# Shaping a nanobody against a cyanobacterial peptidase-domain protein

The target is a peptidase S24/S26A/S26B/S26C domain-containing protein from Cyanobacteriota, possibly just one domain of it.

Target sequence: MKIKALNIKAGDRIVAYCNNKMQICTVKRILETNQSNVTLSVFTSEHYRSSVLRIIRFQWDALVDLAS

Starting nanobody (VHH): EVQLVESGGGVVQPGRSLRLSCAASGFTFSSFDMHWVRQAPGKGLEWIGNINTGGTTWYNPSLKSLVTISRDDSTNTLYLQMNSLRAEDTAIYYCARALVYPFPGGQIDFDLDSWGKGTLVTVSS

This is the structural model for those sequences.
Amino acid sequence: MKIKALNIKAGDRIVAYCNNKMQICTVKRILETNQSNVTLSVFTSEHYRSSVLRIIRFQWDALVDLAS
Amino acid sequence: EVQLVESGGGVVQPGRSLRLSCAASGFTFSSFDMHWVRQAPGKGLEWIGNINTGGTTWYNPSLKSLVTISRDDSTNTLYLQMNSLRAEDTAIYYCARALVYPFPGGQIDFDLDSWGKGTLVTVSS
């Protein structure tokens, strides 16, 4: 299922480019939403206990795949 | 060796303003996006905002009215101006360098690969 980036919520699992590859990312926090962009912090792997702060940005109307 | 050194922290009264500096060395500062992040006692990391190589800024909306990020590429220095400080702004403030990965669809992936040691700001009445 695809949603617009402006509709992403914390806790969603999305398919996005992170760490130079397309992978499943869990949305930790919505950092910023404006008329041009949505900025998120994400976890890139559910197996890592210590998260580096990972920030991704989409255009507000980008279609983003939800993962299960 | 990449080094980032924050300064300008200290004890300030509520309502006052404070400017933090981040001195960069060991890399071409003008070629990198820069971020400010803070951590309050007992809390997780909170993103404050970033500035790209062209000077465009993005801010955490809960902080947007209180902070301004700027950069001076001639002195390799990143700045955070904070106004109307409150007790909840007490935190360690970090600057970080970002590796920026653009992808199709206008997605950008930031890797905050280098961090300073941080500077403590205490807002106390």

The site consists mostly of strands, including target residues Ala16 to Cys18 and Arg54 to Gln59, with nearby loops. Numbering runs sequentially along each chain and follows no antibody scheme. All structures and sequence effects here come from a model's predictions, not from measurements.

Each mutant is built on and compared with the reference, the best design so far.

## The CDR3 loop and its CDR1 and CDR2 partners

What do W58H in CDR2 and I108D in CDR3 do to the starting design?

Prediction: The mutant ranks worse. Both edits replace hydrophobic side chains with more polar ones, but the model places neither design confidently on the target, so contacts cannot explain the result.

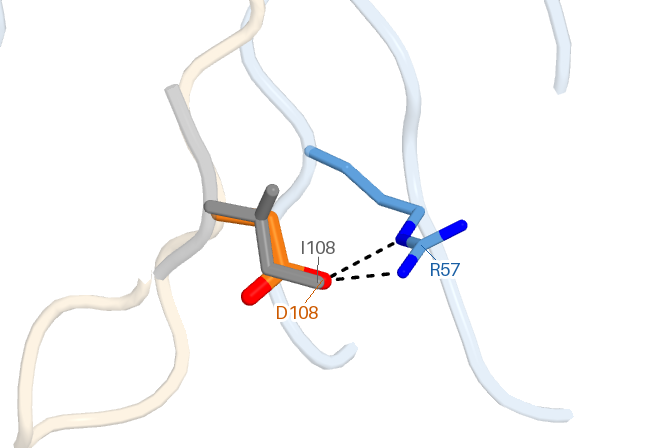
Binder edit I108D, with the old side chain gray, the new one orange and target Arg57 blue. In every panel, a dashed line is a polar contact in that particular model; the text counts only contacts that most of the models share.

How do the neighbouring edits Q107D and I108V fare?

Prediction: Binding is less likely, by the model. CDR3 gains a negative charge and both side chains shorten. With no reliable pose and both edits made together, the cause stays open.

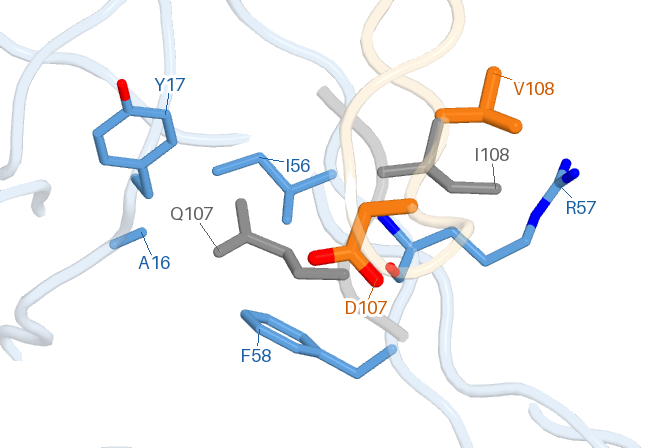
Binder edits Q107D and I108V with target Ala16, Tyr17 and Ile56 to Phe58.

What about H35Y in CDR1 with F103W in CDR3?

Prediction: The pair is predicted to be damaging. Both aromatic side chains grow, but the complex is too uncertain to show whether bulk is the problem.

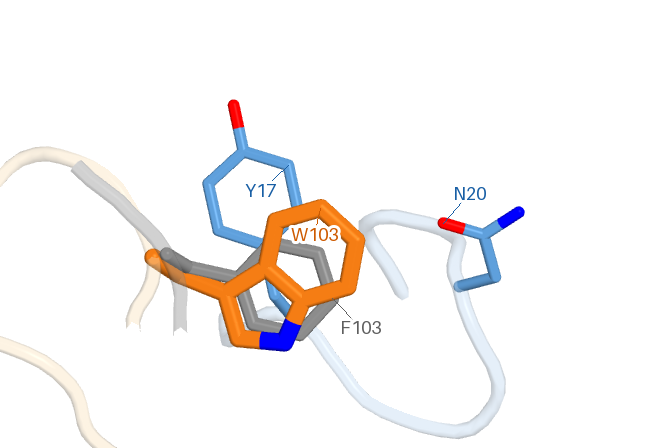
Binder edit F103W with target Tyr17 and Asn20.

What does I108Q do alone?

Prediction: It ranks worse. The binder's placement remains unsettled, though this single edit suggests that a polar amide suits the position less than a hydrocarbon does.

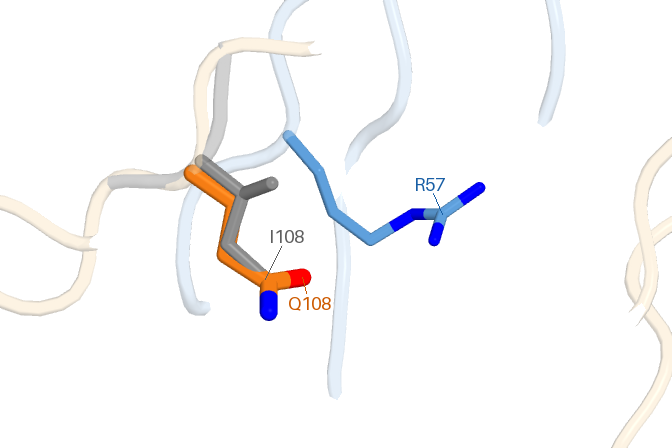
Binder edit I108Q with target Arg57.

What does I108L do alone?

Prediction: It ranks better and becomes the reference. The model now settles on a pose, in which binder Leu108 forms a backbone-to-backbone hydrogen bond with target Arg57. That bond does not explain a preference for leucine; moving the side chain's branch point outward may help the loop adopt this shape.

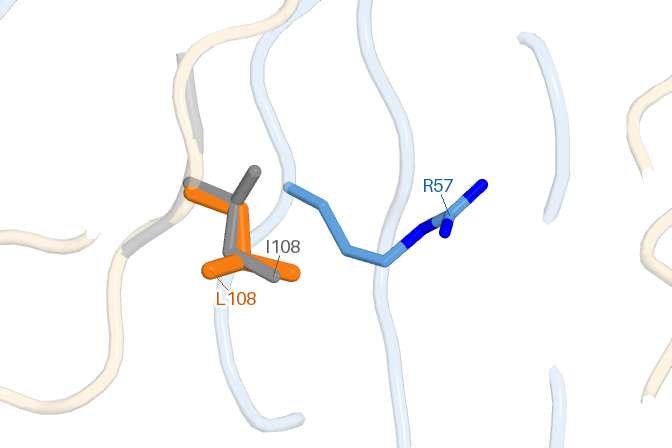
Binder edit I108L with target Arg57.

## The target's strands and the binder loops facing them

How does the Leu108 reference respond to W58Y with D109E?

Prediction: The mutant ranks worse, and its pose is uncertain. In the reference, binder Trp58 rests against target Glu32 and Arg57 and hydrogen-bonds to Asn37. Binder Asp109 lies against target Cys18 and Ile56, hydrogen-bonds to the Asn19 backbone and forms a salt bridge with Arg54. Either edit could upset polar contacts that depend on exact reach.

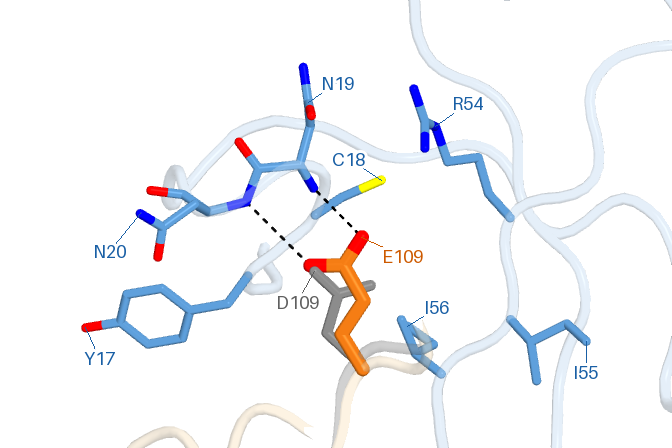
Binder edit D109E with target Cys18, Asn19, Arg54 and their neighbours.

What if L108Y and L112F make two leucines aromatic?

Prediction: Binding becomes far less likely, by the model. Binder Leu108 bonds to the backbone of target Arg57, and binder Leu112 sits against target Ile55. Larger rings may crowd this arrangement, but the mutant offers no dependable structure to check.

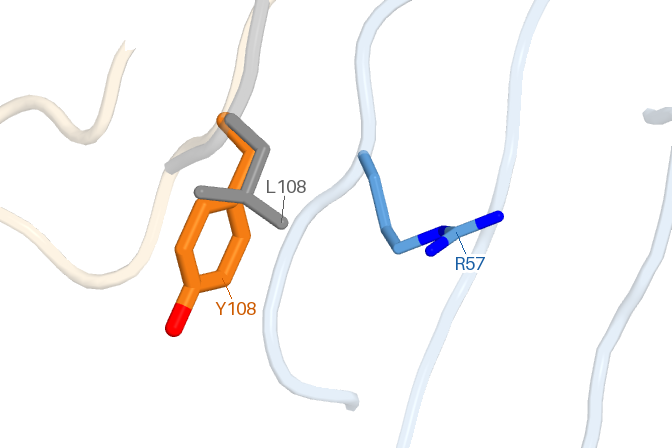
Binder edit L108Y with target Arg57.

How does L108E fare?

Prediction: It is predicted to be damaging, and the pose becomes unclear. Glutamate could in principle keep the backbone bond to target Arg57, so the loss suggests that leucine's nonpolar side chain matters.

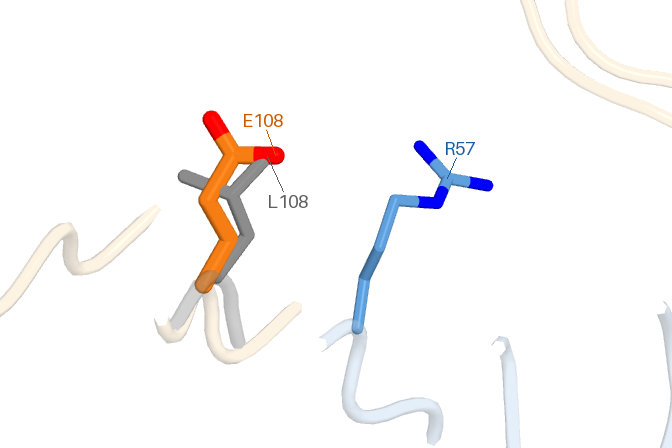
Binder edit L108E with target Arg57.

What follows from F103I with G106Q?

Prediction: The mutant ranks far worse and cannot be placed confidently. In the reference, binder Phe103 leans on target Tyr17 and Asn20, while binder Gly106 grazes target Arg57 and Gln59. Isoleucine's branching or the loss of glycine's flexibility could strain the loop.

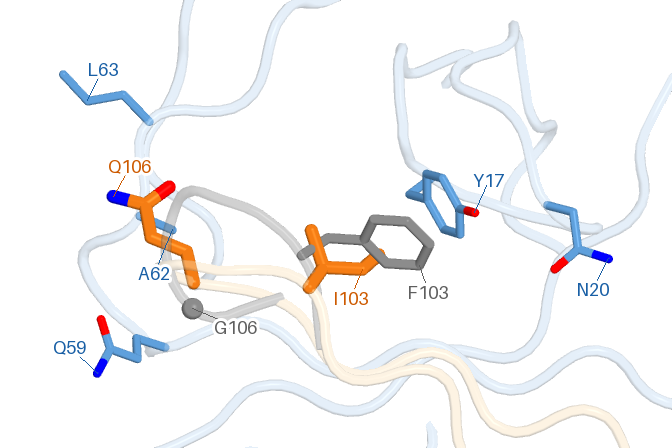
Binder edits G106Q and F103I with target Tyr17, Asn20, Gln59, Ala62 and Leu63.

What happens with D109W?

Prediction: The model finds binding less likely and gives no firm pose. Tryptophan cannot reproduce aspartate's salt bridge to target Arg54, and its bulk probably fits poorly beside target Cys18 and Asn19.

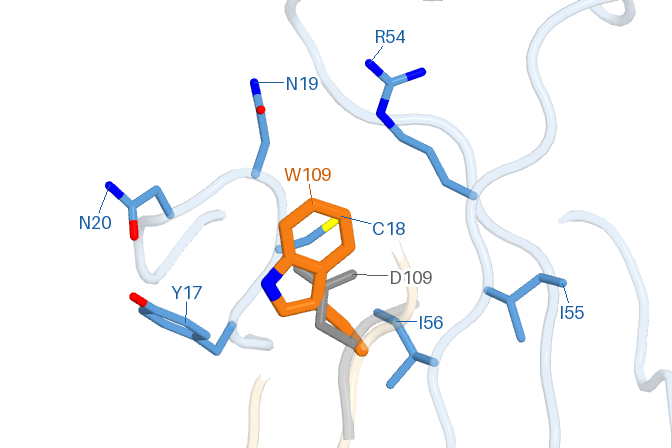
Binder edit D109W with target Tyr17 to Asn20 and Arg54 to Ile56.

How do G105V and Q107F compare with the reference?

Prediction: They are predicted to be severely damaging, leaving the placement uncertain. Binder Gly105 only brushes target Gln59 and Ala62, whereas binder Gln107 hydrogen-bonds to the backbone of target Tyr17 and nestles against Tyr17 and Phe58. A phenylalanine side chain cannot make that bond, though valine may also contribute to the loss.

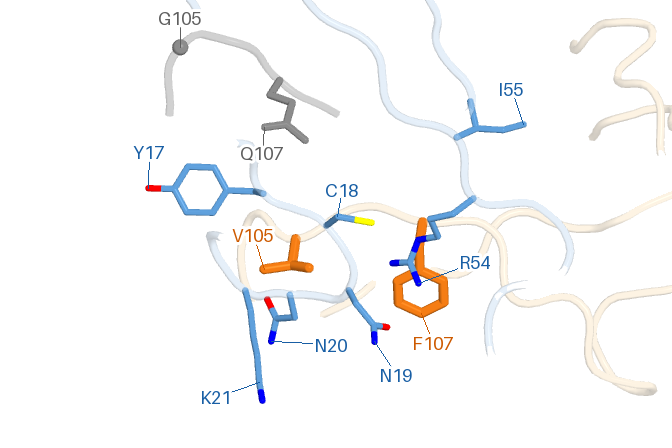
Binder edits Q107F and G105V, laid onto the earlier design's pose, with target Tyr17 to Lys21, Arg54 and Ile55.

What does the added hydroxyl of F110Y do?

Prediction: This mutant ranks far worse. Binder Phe110 lies against target Ile55 and Arg57, and its backbone hydrogen-bonds to Arg54 and to the Ile55 backbone. Tyrosine yields no trustworthy pose, perhaps because the hydroxyl finds neither room nor a partner.

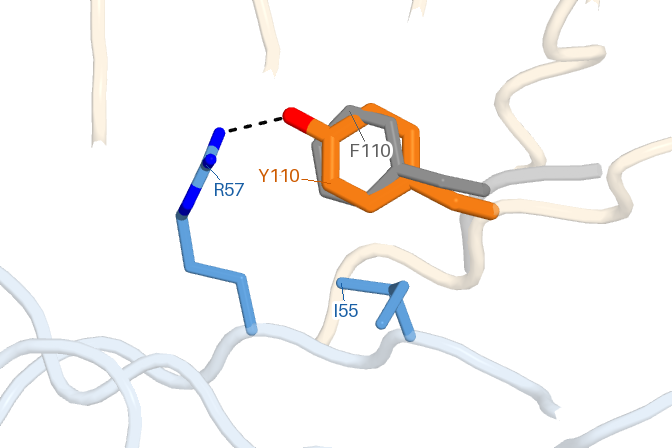
Binder edit F110Y with target Ile55 and Arg57.

What about N50D in CDR2 with L108Q?

Prediction: Binding is less likely, by the model, and the complex is poorly defined. Both original residues hydrogen-bond to target Arg57. An acid near arginine might seem attractive, but its effect cannot be separated from that of Gln108, which is already disfavored in the starting design.

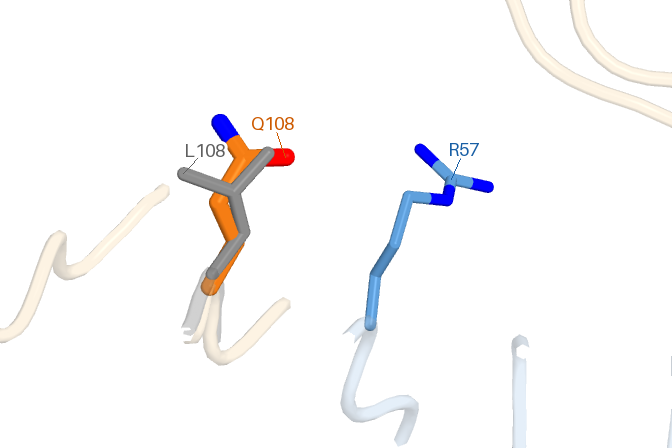
Binder edit L108Q with target Arg57.

What does D109E do by itself?

Prediction: It is predicted to be tolerated, ranking about level with the reference, which keeps Asp109. Glutamate retains the contact with target Cys18, the bond to the Asn19 backbone and the Arg54 salt bridge. Contact with target Ile56 passes to binder Gln107, binder Leu112 gains target Leu53, and binder Phe110 loses its backbone bond to target Arg54. Charge seems to matter more than length, which implicates W58Y, alone or in combination, in the earlier paired loss.

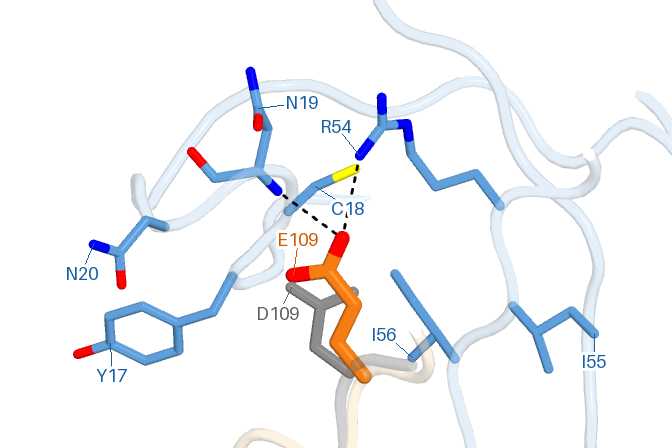
Binder edit D109E with target Tyr17 to Asn20 and Arg54 to Ile56.

How do Y59N in CDR2 and F110L fare?

Prediction: The pair ranks far worse, without a settled pose. Binder Tyr59 only skims target Leu31 and Glu32, so losing the Phe110 ring against target Ile55 and Arg57 is the likelier cause, although neither edit is tested alone.

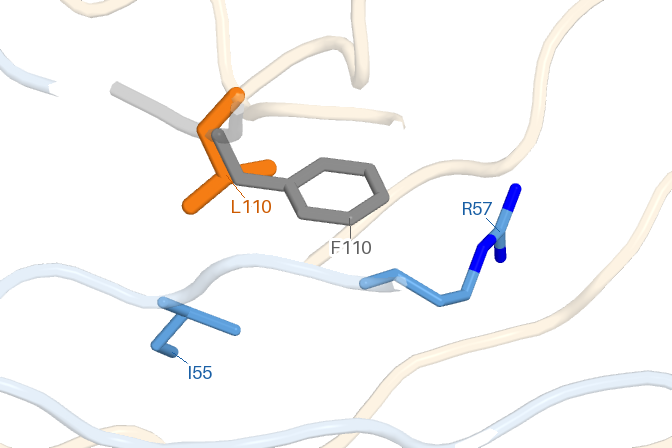
Binder edit F110L with target Ile55 and Arg57.

## The early part of CDR3, near target Tyr17

What happens when F103G removes a side chain?

Prediction: The mutant ranks far better and becomes the reference. Where phenylalanine presses on target Tyr17 and Asn20, glycine hardly reaches Tyr17. Binder Pro104 gains contact with target Met22, while binder Phe110 loses its backbone bond to target Arg54. Less bulk and more flexibility may let the loop settle, consistent with the poorer ranks of mutants carrying Trp103 or Ile103.

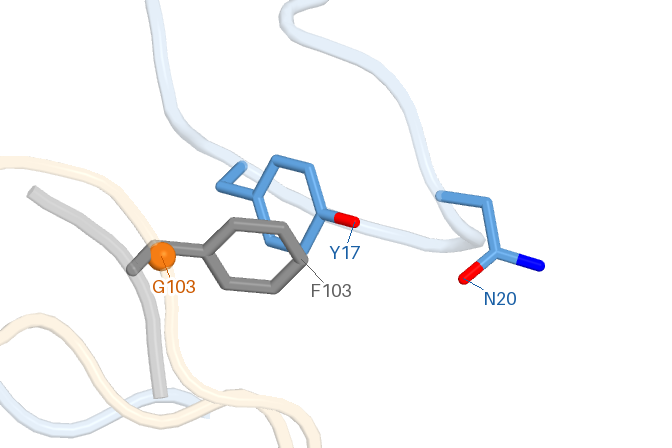
Binder edit F103G with target Tyr17 and Asn20.

What do P102R and G105Y do to the Gly103 reference?

Prediction: Together they are predicted to be advantageous, and both carry forward. Binder Arg102, like proline before it, only grazes target Tyr17. Binder Tyr105 lightly touches target Gln59, where glycine has no consistent contact. Such faint contacts do not explain the gain.

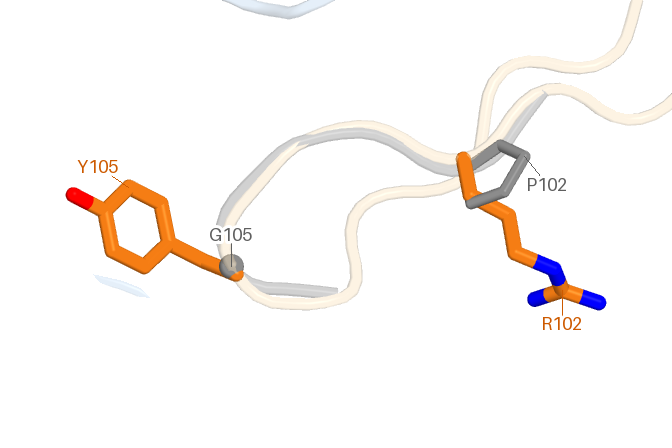
Binder edits G105Y and P102R, with no target residue near enough to draw.

What about Y59R in CDR2 with Y101G?

Prediction: The mutant is more likely to bind, by the model, and becomes the reference. Binder position 59 stays marginally in touch with target Glu32. Binder Tyr101 brushes target Tyr17, Asn20 and Arg54, but glycine brushes only Tyr17, and binder Pro104 no longer rests on that residue. Attraction between arginine and target Glu32, or a freer loop, could account for the gain.

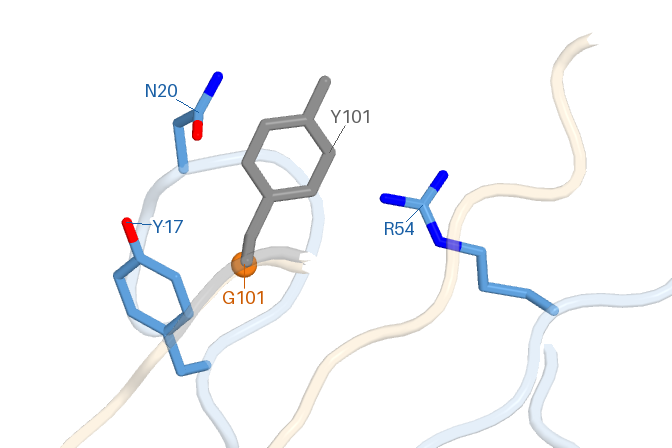
Binder edit Y101G with target Tyr17, Asn20 and Arg54.

## The whole interface

The best design carries Y59R, Y101G, P102R, F103G, G105Y and I108L. It ranks far better than the start, with a confidently predicted interface.

Final sequence: EVQLVESGGGVVQPGRSLRLSCAASGFTFSSFDMHWVRQAPGKGLEWIGNINTGGTTWRNPSLKSLVTISRDDSTNTLYLQMNSLRAEDTAIYYCARALVGRGPYGQLDFDLDSWGKGTLVTVSS

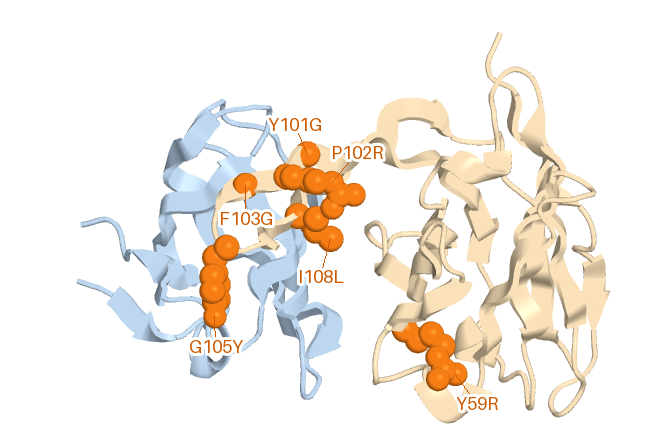
The final complex, with the target pale blue, the binder pale orange and side chains that differ from the start as orange spheres.

The predictions favor a CDR3 that pairs with the target's strand, bonding the backbones of binder Leu108 and Phe110 to those of target Arg57 and Ile55. Along this stretch they favor leucine at 108, an acid at 109 facing target Arg54, and phenylalanine at 110. Binder Gln107 supplies an amide for the backbone of target Tyr17.

Aromatic residues support this core in the final model. Binder Tyr105 lies against target Gln59, Asp61 and Ala62 and hydrogen-bonds to Asp61. Binder Trp58 bonds to target Asn37 and, with binder Asn50, engages target Arg57. In the binder's framework, Trp47 covers target Leu31, Glu32, Thr39 and Ile55.

Earlier in CDR3, the predictions favor glycine over bulk at 103, and possibly at 101. They argue against polar or charged side chains at 108, a bulky neutral replacement for the acid at 109, and even an added hydroxyl on the ring at 110.